A binder for the DUF6745 domain-containing protein from Nostoc sp. had to cover a chemically mixed site. Aromatic and aliphatic side chains on the target's strands lay beside polar loops and a helix bearing positive charge. The problem was to bury the oily groups without depriving the polar ones of hydrogen-bonding partners.

Target sequence: MDSALRKYLYCLRSPASLRFDNQNRLHAEGESAIEFTDGYSLYSYHGVTLPEKYGKIHPQQWQATWLLTEENAELRRVLIQGIGYGRICE

Starting binder, a 71-residue minibinder: SSERREEAKEFLRYWKRAFKEYGVEFKFDEDDLSEEEMKELEKIADAYMNGDLEALIPLYNWMNKVMAARQ

Structure prediction before any mutation:
Amino acid sequence: MDSALRKYLYCLRSPASLRFDNQNRLHAEGESAIEFTDGYSLYSYHGVTLPEKYGKIHPQQWQATWLLTEENAELRRVLIQGIGYGRICE
Amino acid sequence: SSERREEAKEFLRYWKRAFKEYGVEFKFDEDDLSEEEMKELEKIADAYMNGDLEALIPLYNWMNKVMAARQ
């Protein structure tokens, strides 16, 4: 596909909804922070990009055991923040 | 390059307009970016245009940062 055409097609994508926290950062809990009209979804927790595997699950349901396998420092901090120290120590 | 910078600015103008249509307005001039701001924008735009649609989240964060720097 032509580079210019590929760029044009990506720029034509239309958002259907946006969600934010109280500090105007892209944010949602258990649902998309950005959803496009074609249904494609992006996830964010207080401005930090989330992979779908975390973003589709509400932070109240996030599992402390995920910290055993998640190696990305920024994602680890997000998981700790969303789970809370009380639940991690259980 | 000059072509890469122009592409990044077109990307920025599109998404500024898209966010504005959802009530989120960024009041800064695309032609008044610092070299560091421009280089960061180029990286974000390149990622998006190569298929990393998650780059929209860094883009939004970048827009907020640029806006804050002018206040």

All structures and outcomes here were computed by structure prediction, and none was measured. Each variant carried one replacement in the binder and was compared with the parent, the best design up to that point.

## Variant 1: K65R

K65, in the binder's third helix, had no consistent contact with the target. Replacing it with arginine left predicted affinity essentially unchanged. R65 found no partner either, so the exchange of positive side chains probably took place in solvent.

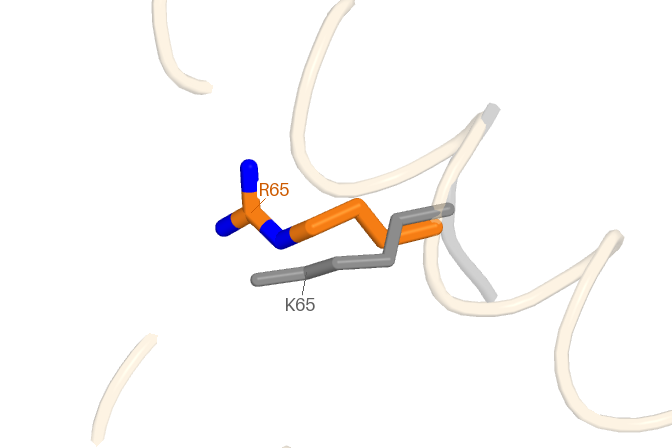
K65R, with no target residue near enough to draw; close-ups show the old side chain in gray, the new in orange and target residues in blue. Only one of the repeated predictions is pictured each time, with dashes for its possible hydrogen bonds; the description keeps to bonds found in a majority of the models.

## Variant 2: Y14N

In the first helix, Y14 lay against target C11 and L12 and hydrogen-bonded to the backbone of target L12 and R13. The asparagine variant was a poorer predicted binder. N14 only grazed target C11. Although it can form hydrogen bonds, asparagine probably lacked both the reach and the broad face of tyrosine.

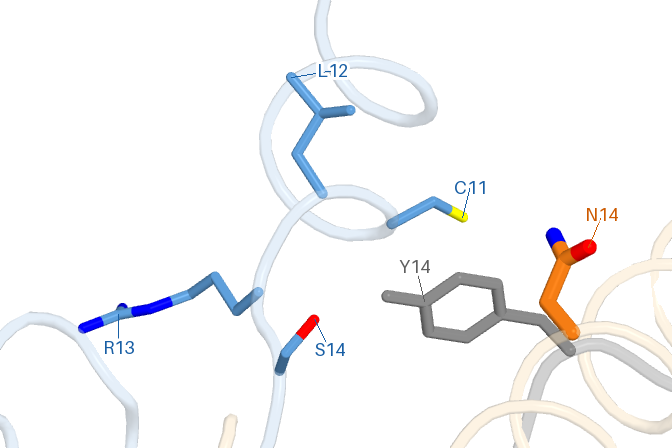
Y14N beside target C11, L12, R13 and S14.

## Variant 3: L53I

L53, in the third helix, rested on target Y10, R13 and Y40. With isoleucine there, predicted affinity held steady. I53 met target F36, Y40 and L42, while binder Y14 exchanged its contacts with target L12 for one with target Y10. Binder F11 also reached that tyrosine, and binder D46 paired with target R6. The gains and losses apparently balanced.

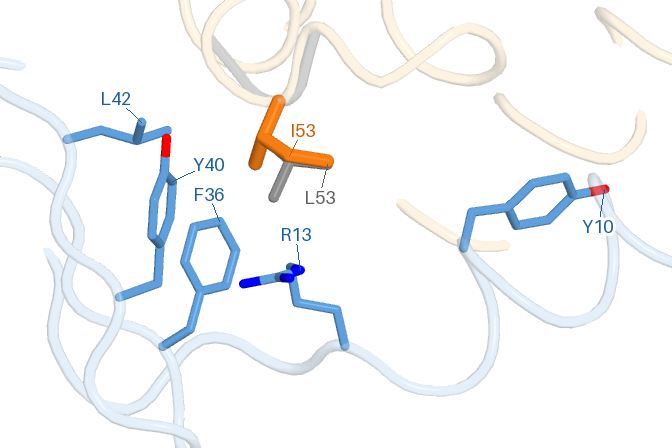
L53I among target Y10, R13, F36, Y40 and L42.

## Variant 4: Y60H

Y60, further along the third helix, touched target F20, N24, R25 and L26 and made hydrogen bonds to target N24, including its backbone. Histidine gave a better predicted binder, which became the parent. H60 kept all four neighbors but lost the hydrogen bonds. Meanwhile, binder N64 formed a hydrogen bond to target N24, and binder I57 reached target G47. The smaller ring may have let the helix settle more comfortably against these loops.

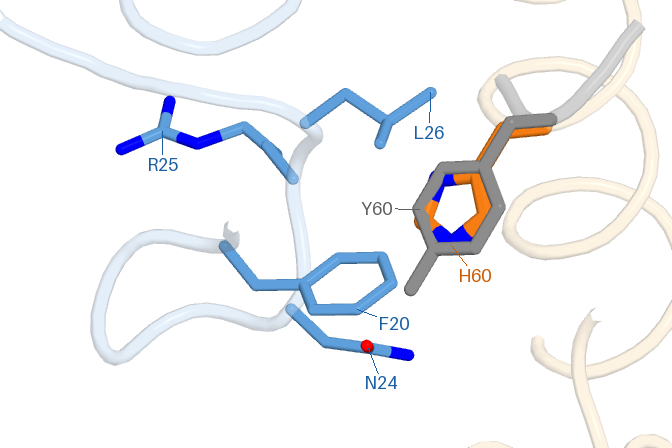
Y60H with target F20, N24, R25 and L26.

## Variant 5: F19D

The first helix placed F19 against target L18. Predicted affinity increased with aspartate, and this variant, carrying D19 and H60, became the parent. D19 touched target F20, and binder F26 gained contact with target N24. Binder Y22 lost its hydrogen bond to target P15, while binder E54 and H60 drew away from target L42 and N24, respectively. No new salt bridge explained the gain; removing a bulky ring may have allowed a better overall fit.

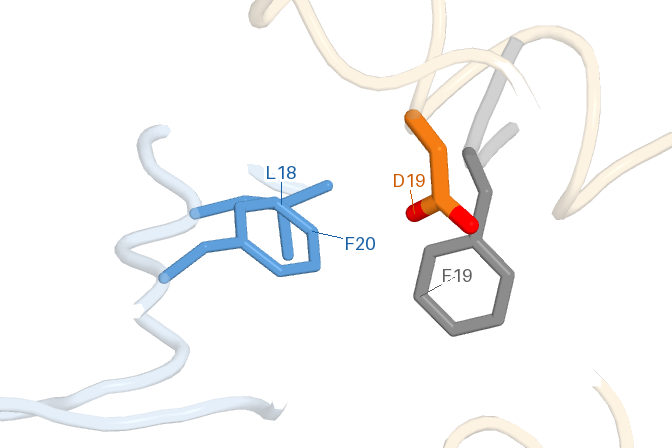
F19D near target L18 and F20.

## Variant 6: M49F

M49, in the second helix, leaned on target K7. Phenylalanine made no appreciable difference to predicted affinity. F49 retained that contact and added target C11, suggesting that there was room for a ring but little to gain from one.

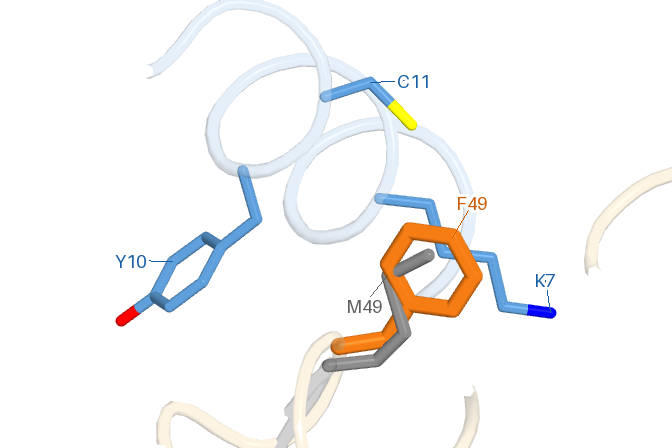
M49F beside target K7, Y10 and C11.

## Variant 7: E54D

E54, in the third helix, lay against target T49. The aspartate variant was neither a better nor a poorer predicted binder. D54 kept the contact, and binder L53 picked up target L42. With the charge preserved, the extra methylene seemed dispensable.

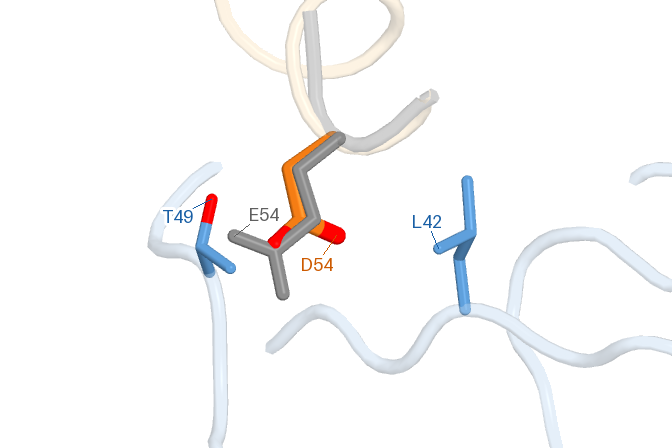
E54D near target L42 and T49.

## Variant 8: E3V

E3, near the start of the first helix, had no regular partner on the target. Predicted affinity stayed level with valine. V3 also remained clear of the interface, which likely explains why losing the charge mattered so little.

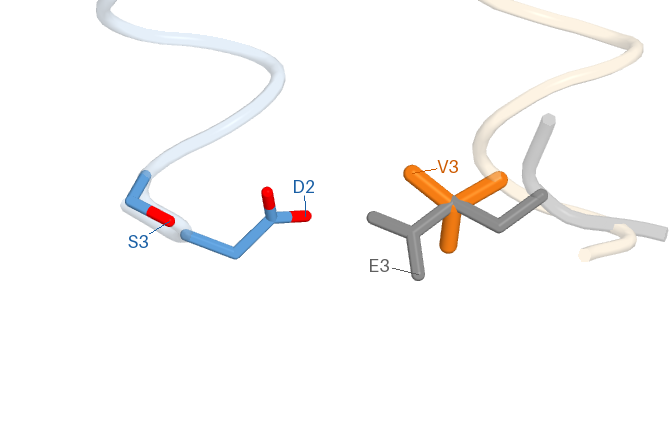
E3V with target D2 and S3.

## Variant 9: D19K

The parent's D19, in the first helix, contacted target F20. When it became lysine, predicted affinity decreased. K19 merely brushed target L18, and binder V24 and F26 lost touch with target N24. Backbone hydrogen bonds from binder Y22 to target P15 and from binder H60 to target N24 did not compensate. Together with F19D, this suggested a preference for a short or acidic side chain, though size and charge were not separated.

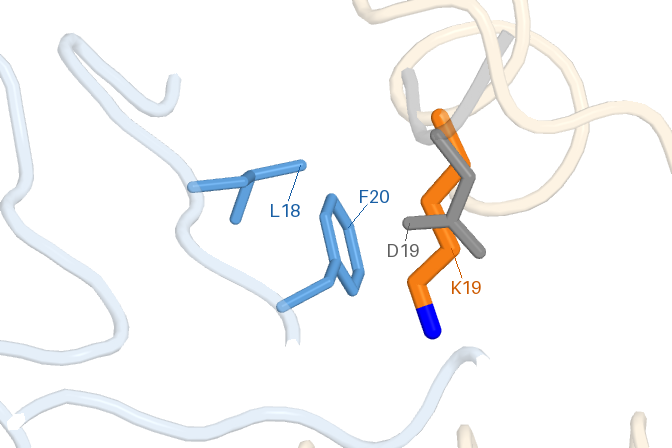
D19K near target L18 and F20.

## Variant 10: I57V

In the third helix, I57 sat against target L42 and G47. Trimming it to valine gave a comparable predicted binder. V57 touched only target G47, so the contact with target L42 apparently contributed little.

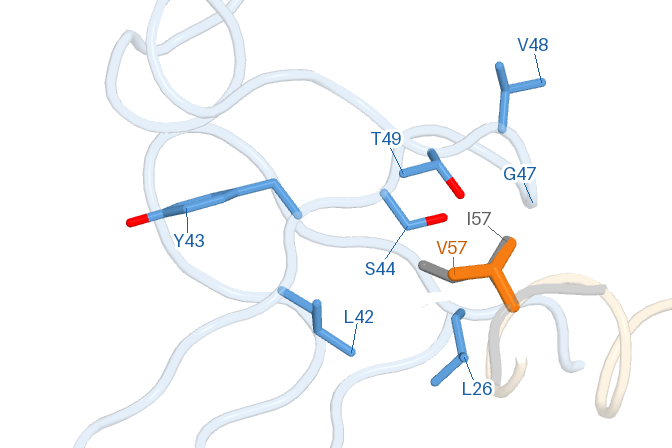
I57V among target L26, L42, Y43, S44, G47, V48 and T49.

## Variant 11: E7D

Binder E7, in the first helix, had formed a salt bridge with target K7 in the starting design but only skimmed it in the parent. Aspartate left predicted affinity where it was. D7 did lie against the lysine and restore the bridge, but exposed ion pairs often yield little because water solvates both partners well.

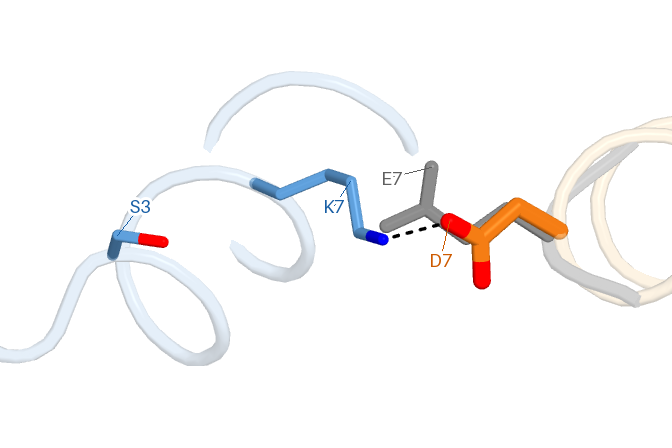
E7D beside target S3 and K7.

## Variant 12: L53M

The parent's L53 contacted target R13, F36 and Y40 from the third helix. Methionine produced no clear change in predicted affinity. M53 kept those neighbors and extended to target Y10 and L42. As with isoleucine, this largely aromatic patch seemed to accept nonpolar side chains of differing shape.

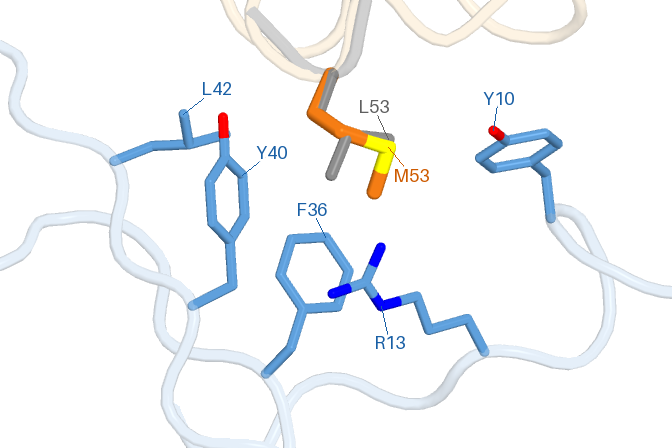
L53M among target Y10, R13, F36, Y40 and L42.

## Variant 13: M49L

This replacement put leucine in place of M49, the second-helix residue resting on target K7. Predicted affinity was much the same. L49 made only glancing contact with target R6 and Y10. Since both fuller and sparser packing were tolerated, position 49 probably bore little of the load.

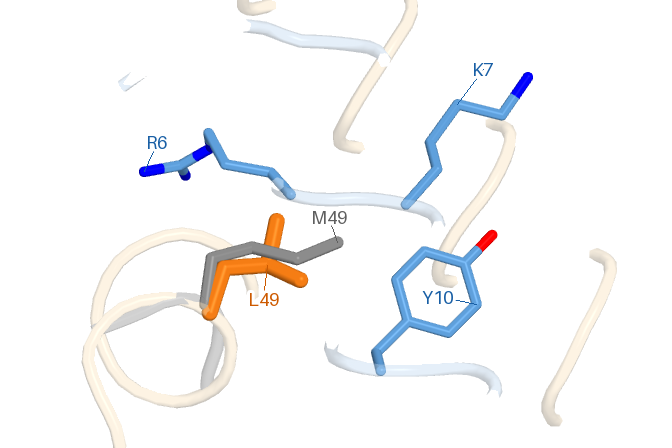
M49L near target R6, K7 and Y10.

## Variant 14: E10D

Binder E10, in the first helix, made no lasting target contact. As a predicted binder, the aspartate variant was on a par with the parent. D10 lay against target K7 and formed a salt bridge, again suggesting that pairing with this lysine offered little net benefit.

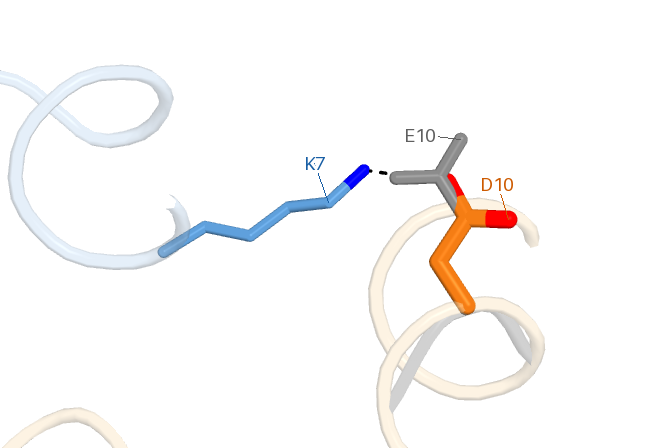
E10D with target K7.

## Variant 15: H60Y

In the parent's third helix, H60 nestled against target F20 and L26. Restoring tyrosine made a far poorer predicted binder. The complex could not be modelled reliably, so no new contacts could be assigned. Tyrosine had been accommodated in the starting design, which differed from this variant only in having F19. The benefit of D19 therefore appeared to depend on H60, perhaps because the fit adopted with aspartate left too little room for the larger ring.

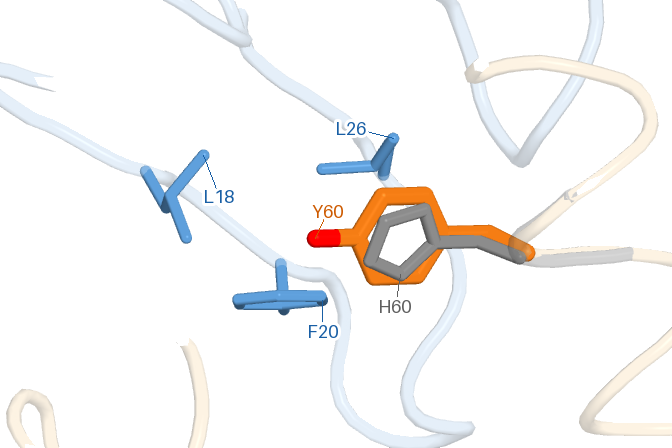
H60Y laid onto the parent's pose, with target L18, F20 and L26.

## Variant 16: N50W

N50, in the second helix, had no stable contact with the target. Predicted affinity hardly moved with tryptophan. W50 reached target M1, but a chain terminus is often mobile and probably offered little firm surface to bury.

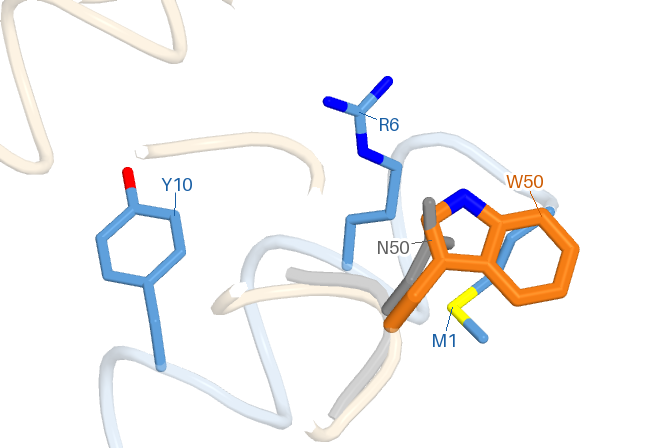
N50W near target M1, R6 and Y10.

## Variant 17: Y22I

Y22, in the first helix, lay along target S17 and L18 and hydrogen-bonded to the backbone of target A16. With isoleucine, predicted affinity decreased sharply. The binder shifted, leaving I22 against target P15, A16 and S17 without that hydrogen bond. Binder D19 moved from target F20 to L18, and binder V24 and F26 lost target N24. New contacts from binder E7 to target R6 and binder A18 to target P15 did not make up for this. Tyrosine's ring and hydroxyl had probably held the binder in position along the strand.

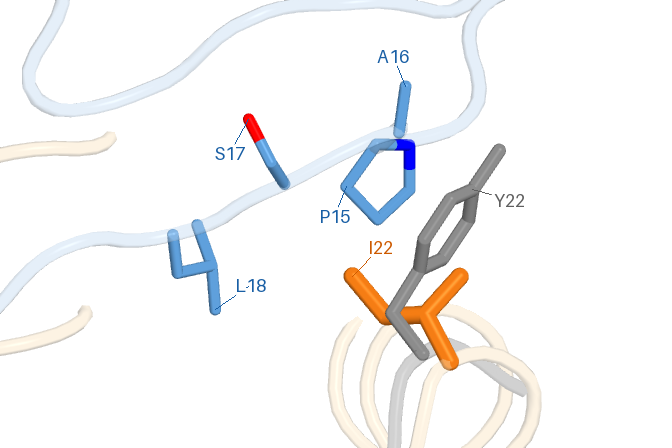
Y22I with target P15, A16, S17 and L18, the parent laid onto the new pose.

## What the predictions favor

The best design was variant 5, which combined Y60H and F19D. It was a far better predicted binder than the starting design, and its interface was modelled with confidence.

Final sequence: SSERREEAKEFLRYWKRADKEYGVEFKFDEDDLSEEEMKELEKIADAYMNGDLEALIPLHNWMNKVMAARQ

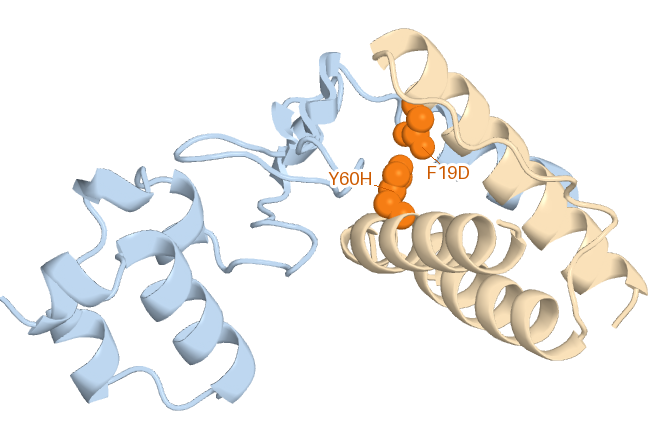
The final complex, with the target in pale blue, the binder in pale orange and side chains that differ from the start as orange spheres.

The predictions favored tyrosines at binder positions 14 and 22, where a ring could cover the target while a hydroxyl reached its polar groups, around target C11 and along target A16 to L18, respectively. Around target F20, they favored histidine at binder position 60 together with aspartate at 19.

At binder positions 53 and 57, every medium-sized nonpolar side chain tried served about equally well. Binder W15 and L56 covered target F36, and binder Y48, N61 and N64 hydrogen-bonded to the target backbone, but none was replaced, so their importance remained untested.

Extra salt bridges to target K7 and larger rings at binder positions 49 and 50 brought no predicted gain. The choices to avoid, by these predictions, were asparagine at binder position 14, lysine at 19, and especially isoleucine at 22 or tyrosine at 60 alongside D19.